# Redesigning a minibinder for a Tetrasphaera jenkinsii PKD domain-containing protein

The target was a PKD domain-containing protein from Tetrasphaera jenkinsii.

Target sequence: MAMITDAFHKTPLAAPQLTMQPPGGKTLVTLPNFFQVSWPDRGVLPGELDTLSAADWFGMNITLKPELNSITYSFGDGSTVGPTLNLGGPYPSGDITKTFDEAGEFQVSADAVYTGWVSIDGSEWIEIPGTVAIAGTPERVSVKTARNSLYLS

Starting binder: MYELEVKSLLTLEFFAAQFYLEYEDELDDENVEEIIEKAQEAIEEFKKSGKDDENAPVKVKFTEEQAKLAKDFIEKKKEEGNSFAKLVKIRRLN

A model of the two together, with the target as the first chain:
């Protein structure tokens, strides 16, 4: 089990990608922004099987199955949402929202926690002890206040 | 005369904020200023009404020139994948 846990920790697990509505990284104070996690075309995705070389494992067929345990959203102002399995969505259906109270530049990110399962020579799935944390790439959000008096009231 | 219609107050807030951000360098244009003013006034009137805003339509009247500008803005936002733009209707009144 210790060797299998090490192999899981070395798996190139997919990092979550975070997008915002409105797109383009610019928003206003008081506007609720909508966030969604998606997965890149690289790395091992949640639920994707990763079969290890039998030559490295004494002729055994080792198959790993990562599972998404949680996402934690960080909004750069010290606030977070999660841990959760909610991947968010676009306006108006998404559940992951953030309204910024002050203008500024913020780094927003989503971080994933994975658990894993192993099958040895076609065995039933065995839970791998522990978790793996994968940080998503931060995205910059520029939050502005309006110069127009209509938004200052 | 034209009318902008959205299905909720939040959609109108999304329209007003993003329209402001798009045209913030052109705020001295009379049509830009008036579009923002009308949208914000409609937002404030709805809030004062005390009605819950889930799926309550909000309507704002625009001139022909304002409607043209708003339509161009909405089409640009649709092309950019901005999901709120699909929830905005602009139509001519008789």
């Amino acid at each position: 089990m210790a060797m299998i846990t090490d192999a899981f920790h070395k798996t190139p697990l997919a990092a979550p990608q975070l997008t915002m509505q409105p797109p383009g990284g610019k928003t206003l104070v008081t506007l609720p922004n909508f966030f969604q996690v998606s997965w890149p075309d690289r790395g091992v995705l949640p639920g994707e099987l990763d079969t290890l070389s039998a030559a490295d494992w004494f002729g055994m067929n080792i198959t790993l199955k990562p599972e998404l345990n949680s996402i934690t959203y960080s909004f750069g102002d010290g606030s977070t949402v999660g841990p959760t399995l909610n991947l968010g969505g676009p306006y108006p259906s998404g559940d992951i929202t953030k309204t910024f109270d002050e203008a500024g530049e913020f780094q927003v990110s989503a971080d994933a926690v994975y658990t894993g399962w192993v099958s040895i020579d076609g065995s039933e799935w065995i839970e791998i002890p522990g978790t793996v944390a994968i940080a998503g790439t931060p995205e910059r959000v520029s939050v502005k206040t309006a110069r127009n008096s209509l938004y200052l009231s | 005369m034209y009318e902008l219609e959205v299905k909720s107050l939040l959609t109108l807030e999304f329209f007003a904020a993003q329209f402001y951000l798009e045209y913030e360098d052109e705020l001295d244009d009379e049509n830009v200023e008036e579009i923002i003013e009308k949208a914000q006034e409609a937002i404030e009137e709805f809030k004062k009404s005390g009605k819950d805003d889930e799926n309550a339509p909000v309507k704002v009247k625009f001139t022909e020139e304002q409607a043209k500008l708003a339509k161009d803005f909405i089409e640009k936002k649709k092309e950019e994948g901005n999901s709120f733009a699909k929830l905005v209707k602009i139509r001519r009144l008789n």

Every structure and binding outcome here was predicted by computation, and none was measured.

## Step 1: F14K+L21F

We began in the binder's first helix, where F14 packed against target P22, L31, F34 and Y91, and L21 against target K26, T27 and L28. The variant was predicted to bind far more weakly than its parent, the best design so far. No reliable pose emerged. Burying a charge among greasy side chains was probably costly, though the bulkier F21 may have contributed.

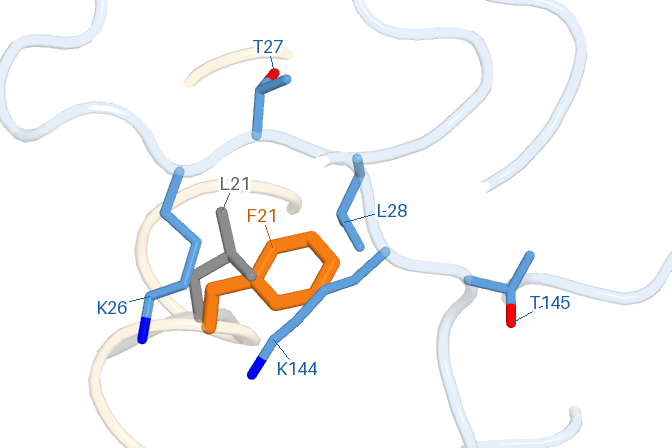
L21F laid onto the parent's pose near target K26, T27 and L28, with the old side chain gray, the new one orange and target residues blue. Only one of the repeated predictions is pictured each time, with dashes for its possible hydrogen bonds; the text counts only contacts that most of the models share.

## Step 2: D25Y+G81P

Both substitutions fell in binder loops. D25 had no lasting partner, while G81 made a backbone hydrogen bond to target Q21. Predicted binding was essentially unchanged, and the parent stayed. Proline preserved that bond and Y25 grazed target K144. New contacts from binder N82 to target Q21 and P90 may have offset losses at target L150 and Y151.

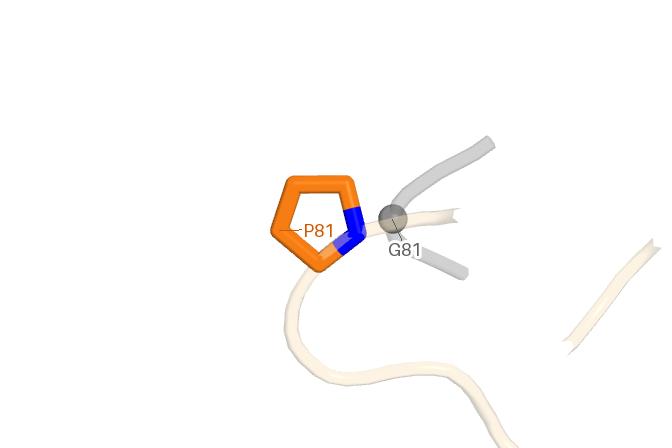
G81P, with no target residue close enough to be drawn.

## Step 3: A16I+E37W

In the first helix, the backbone of A16 hydrogen-bonded to target Y151; E37, in the second, made no stable contact. This pair scored below the parent. I16 packed against target Y151, but the backbone bonds from binder positions 16 and 17 disappeared, and W37 only brushed target L150. The added packing apparently did not repay those bonds.

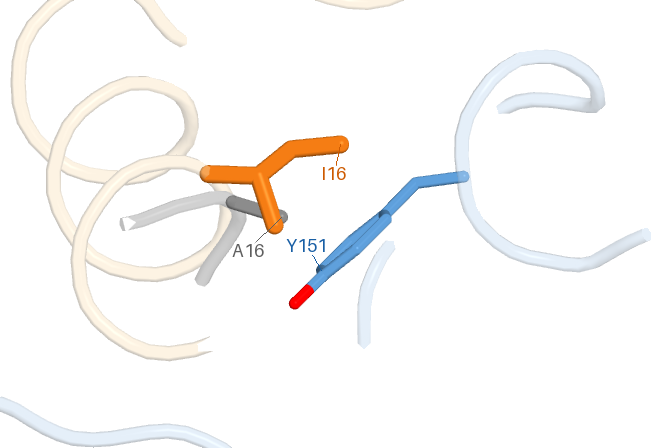
A16I beside target Y151.

## Step 4: L10V+A17Y

Along the first helix, L10 rested on target P32 and Y91. A17 sat against target L28 and L31, its backbone bonded to target Y151. The result was expected to be a much weaker binder, and it had no convincing pose. Tyrosine may have overfilled an alanine-sized space, although valine's shorter reach could also have mattered.

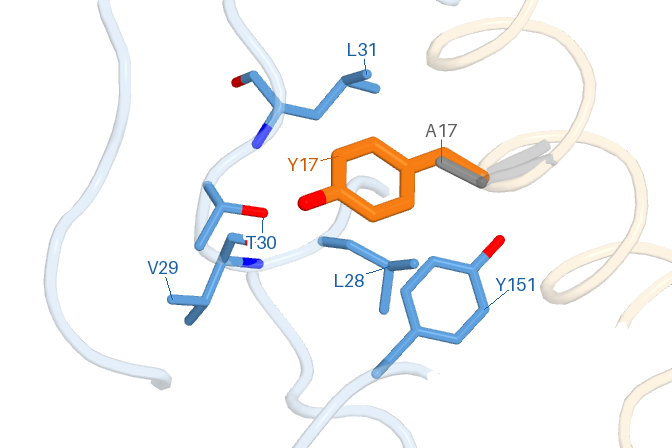
A17Y laid onto the parent's pose near target L28, L31 and Y151.

## Step 5: Y20G+E24K

Y20, in the first helix, covered target L28 and A146, and the loop residue E24 formed salt bridges with target K26 and K144. Predicted binding fell sharply, leaving no dependable pose. Either substitution could explain it: glycine removed the ring and tends to destabilize helices, while lysine put positive charge near the target's lysines.

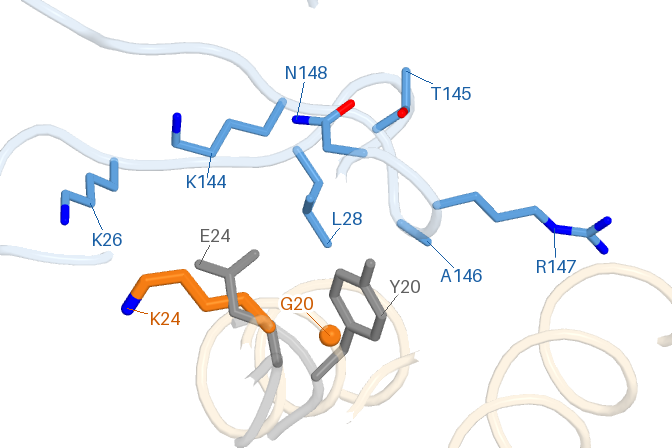
Y20G+E24K near target K26, L28, K144 and A146.

## Step 6: Y20L+Q40E

Next, Y20 was changed together with Q40, which touched target L150 from the second helix. The variant was predicted to bind far worse, and its placement was uncertain. Leucine perhaps could not replace the ring's broad surface, or the new charge was unwelcome beside target L150.

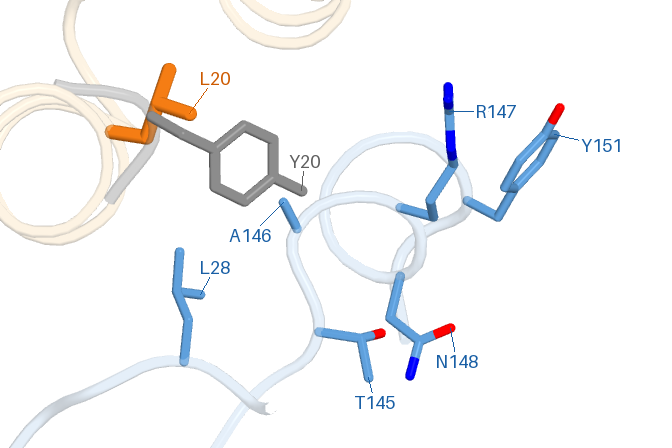
Y20L near target L28, A146 and R147.

## Step 7: E13G+E37A

These helical glutamates did little directly: E13 skimmed target L31, and E37 had no consistent partner. The design scored far below the parent. G13 grazed target L31 and L152 and A37 remained unengaged, but the binder's backbone bonds to target Y151 and Q21 vanished. Glycine may have loosened the first helix; the local contacts alone did not explain the drop.

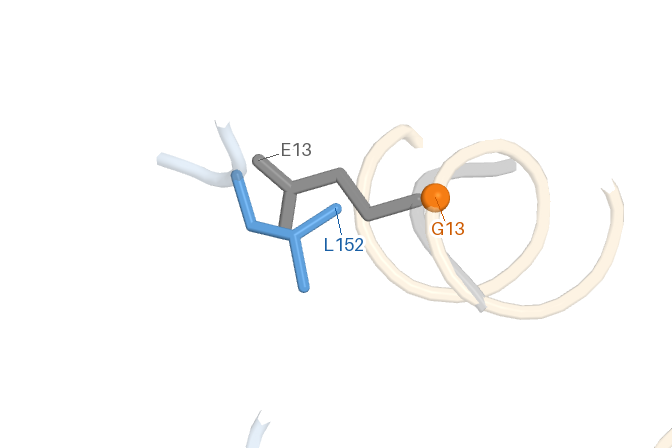
E13G near target L152.

## Step 8: K7D+L10I

K7 lay in a loop before the first helix, without a regular partner, and L10 contacted target P32 and Y91. This design was predicted to bind more tightly and became the parent. I10 now packed on target P32 and F34, while binder I36 gained target L150 and binder S83 packed on target Q21. Isoleucine's branching may have suited this hydrophobic patch. D7 found no lasting partner but might have stabilized the helix's start, so the credit could not be divided.

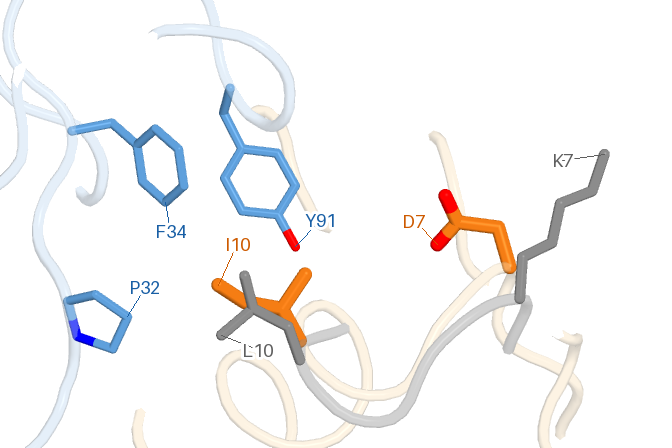
K7D+L10I near target P32, F34 and Y91.

## Step 9: F14I+A16L

In the new parent, F14 lay among target Q21, P22, L31, F34 and Y91, and A16 lightly touched target Y151. A much weaker binder was predicted. I14 retained only target L31 and Y91, and L16 just reached target L152. Position 14 seemed to need a flat ring more than mere greasiness, though L16 may have shared the blame.

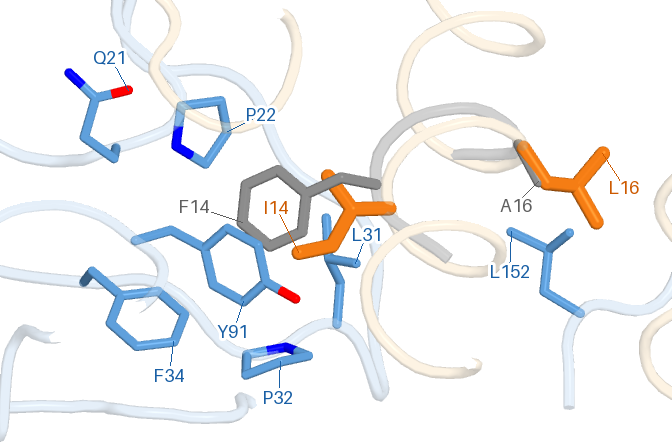
F14I+A16L near target P22, L31, F34, Y91 and L152.

## Step 10: Y20F+E44Y

By now Y20 packed on target L28, A146 and Y151 and hydrogen-bonded to the backbone of target R147. E44, in the second helix, grazed target L152. The pair was predicted to bind much more weakly. F20 kept target L28 and A146 but lost the rest, while Y44 remained marginal. That suggested a role for the hydroxyl of Y20, without isolating it.

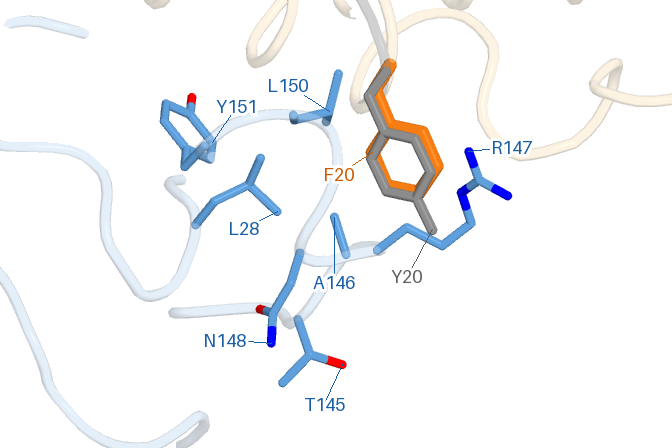
Y20F near target L28, A146, R147 and Y151.

## Step 11: E13L+A17L

Back in the first helix, E13 brushed target L31, and A17 nestled against target L28 and L31. This variant scored far below the parent and had no trustworthy pose. As with tyrosine earlier, a larger residue at 17 plausibly held the helix off the target, although L13 could also have been responsible.

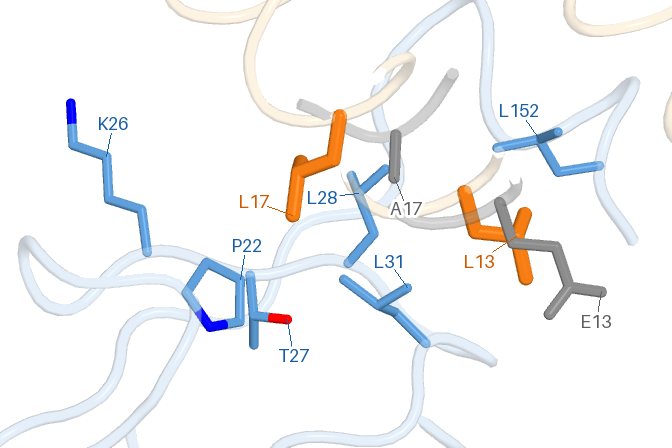
E13L+A17L near target L28, L31 and L152.

## Step 12: Y20R+F84Y

Y20 spanned target L28, A146, R147 and Y151, while F84, in the fourth helix, leaned on target Y91. The prediction was for far worse binding. The pose shifted, and R20 held only target A146. Y84 gained hydrogen bonds to the backbone of target Q21 and P32, but binder F14 lost target Q21, P22 and L31. The new hydroxyl may have competed for the space around F14, while arginine replaced the ring poorly.

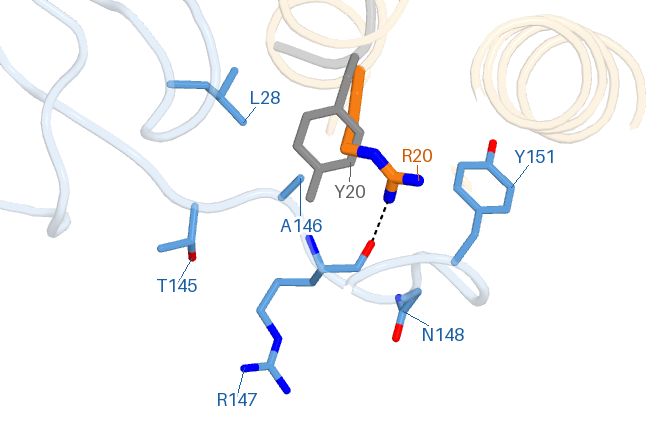
Y20R near target L28, A146 and R147.

## Step 13: L27W+Q40W

The binder's loop residue L27 made glancing contact with target N148, as Q40 did with target Y151. With tryptophans there, the design was expected to be a far weaker binder. W27 packed on target N148, and W40 on target A146 and Y151. However, binder L21, I36 and G81 lost contacts with target K144, L150 and Q21, respectively. Bulk at the edge may have disturbed the fit elsewhere.

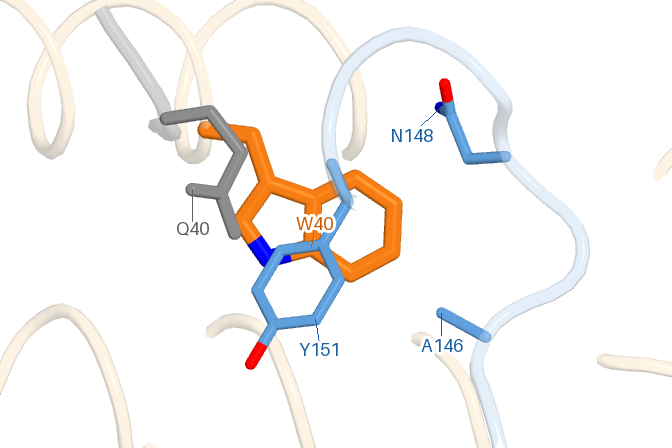
Q40W near target A146, N148 and Y151.

## Step 14: E13F+N82R

E13 lay at the fringe of target L31, and N82, in the loop before the fourth helix, rested on target P22 and P23. Predicted binding dropped steeply, with no credible pose. Either large side chain might have crowded the interface. E13 could also have had a structural role that its sparse contacts did not reveal.

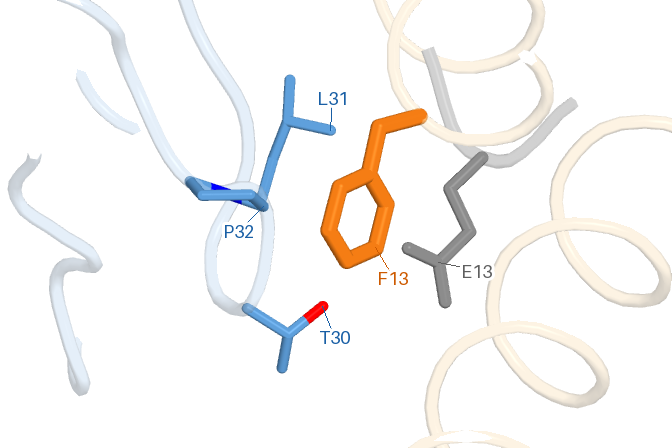
E13F near target T30, L31 and P32.

## Step 15: F14H+S83T

F14 filled the patch around target P22, L31, F34 and Y91. S83, in the fourth helix, hydrogen-bonded to target Q21 and packed against it and target Y91. The variant was predicted to bind better and became the parent.

H14 kept target P22 and L31 and added a hydrogen bond to the backbone of target P32. T83 preserved the bonds to target Q21 and packed on target P90. Binder D7 and S8 replaced binder T11 in bonding to target Y91. Unlike lysine or isoleucine, histidine offered both a flat ring and a polar partner, which may have helped, as may threonine's extra methyl.

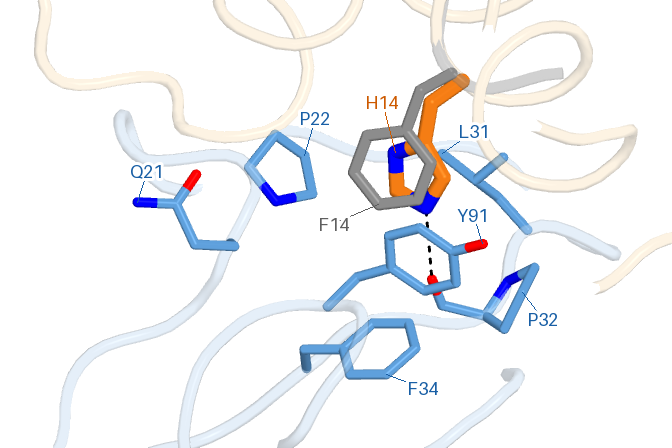
F14H among target P22, L31, P32, F34 and Y91.

## Step 16: I10L+Y20N

I10 contacted target P32, F34 and Y91, while Y20 covered target L28 and A146 and bonded to target R147. This combination scored far below the parent. N20 bonded to the backbone of target N148 but gave up the packing. L10 lost target P32, and the bonds to target Y91 passed from binder D7 and S8 to the L10 backbone and binder T11. A hydrogen bond alone apparently could not replace tyrosine, though L10 may also have hurt.

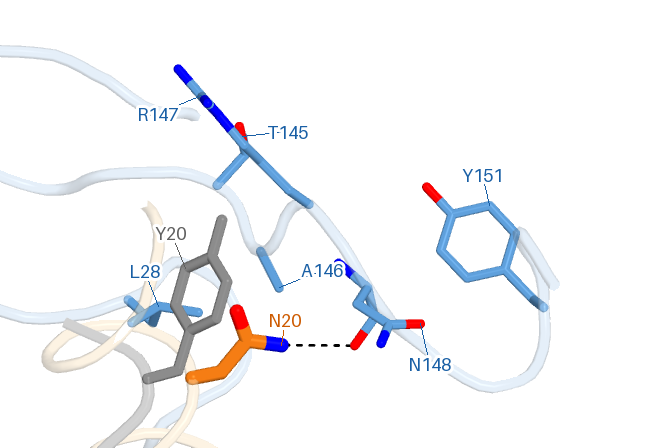
Y20N near target L28, A146, R147 and N148.

## What this target wants

The best design came from step 15 and carried K7D+L10I+F14H+S83T. It was predicted to bind far more tightly than the start, with a confidently modelled interface.

Final binder: MYELEVDSLITLEHFAAQFYLEYEDELDDENVEEIIEKAQEAIEEFKKSGKDDENAPVKVKFTEEQAKLAKDFIEKKKEEGNTFAKLVKIRRLN

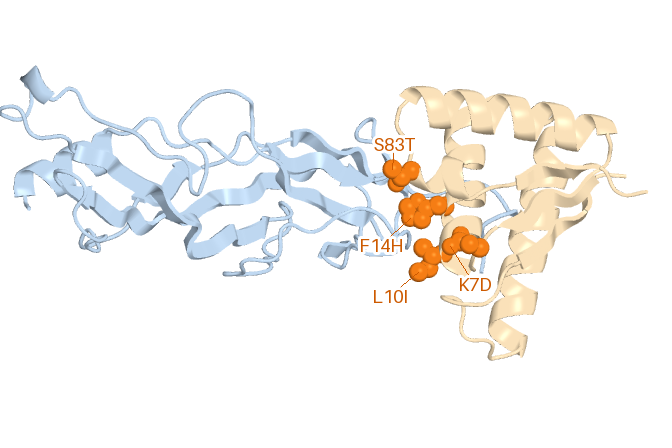
The final complex, with the target pale blue, the binder pale orange and side chains that differ from the start as orange spheres.

The predictions favored a closely fitted first helix. They preferred isoleucine at 10 against target P32, F34 and Y91, a polar ring at 14 reaching the backbone of target P32, and small alanine at 17 against target L28 and L31. They also favored keeping L21 against target K26 to L28, and tyrosine at 20, which combined packing with a bond to target R147.

Around that helix, the preferred model had binder G81 and T83 bonding to target Q21. Target Y91 accepted packing from binder F84 and L87 and hydrogen bonds from binder D7 and S8, while the binder's second helix met target L150 and Y151.

The predictions argued against replacing Y20 or E13, enlarging A16 or A17, putting lysine at 14 or 24, and adding tryptophans at the edge. Because substitutions always came in pairs, each of these preferences remained an inference.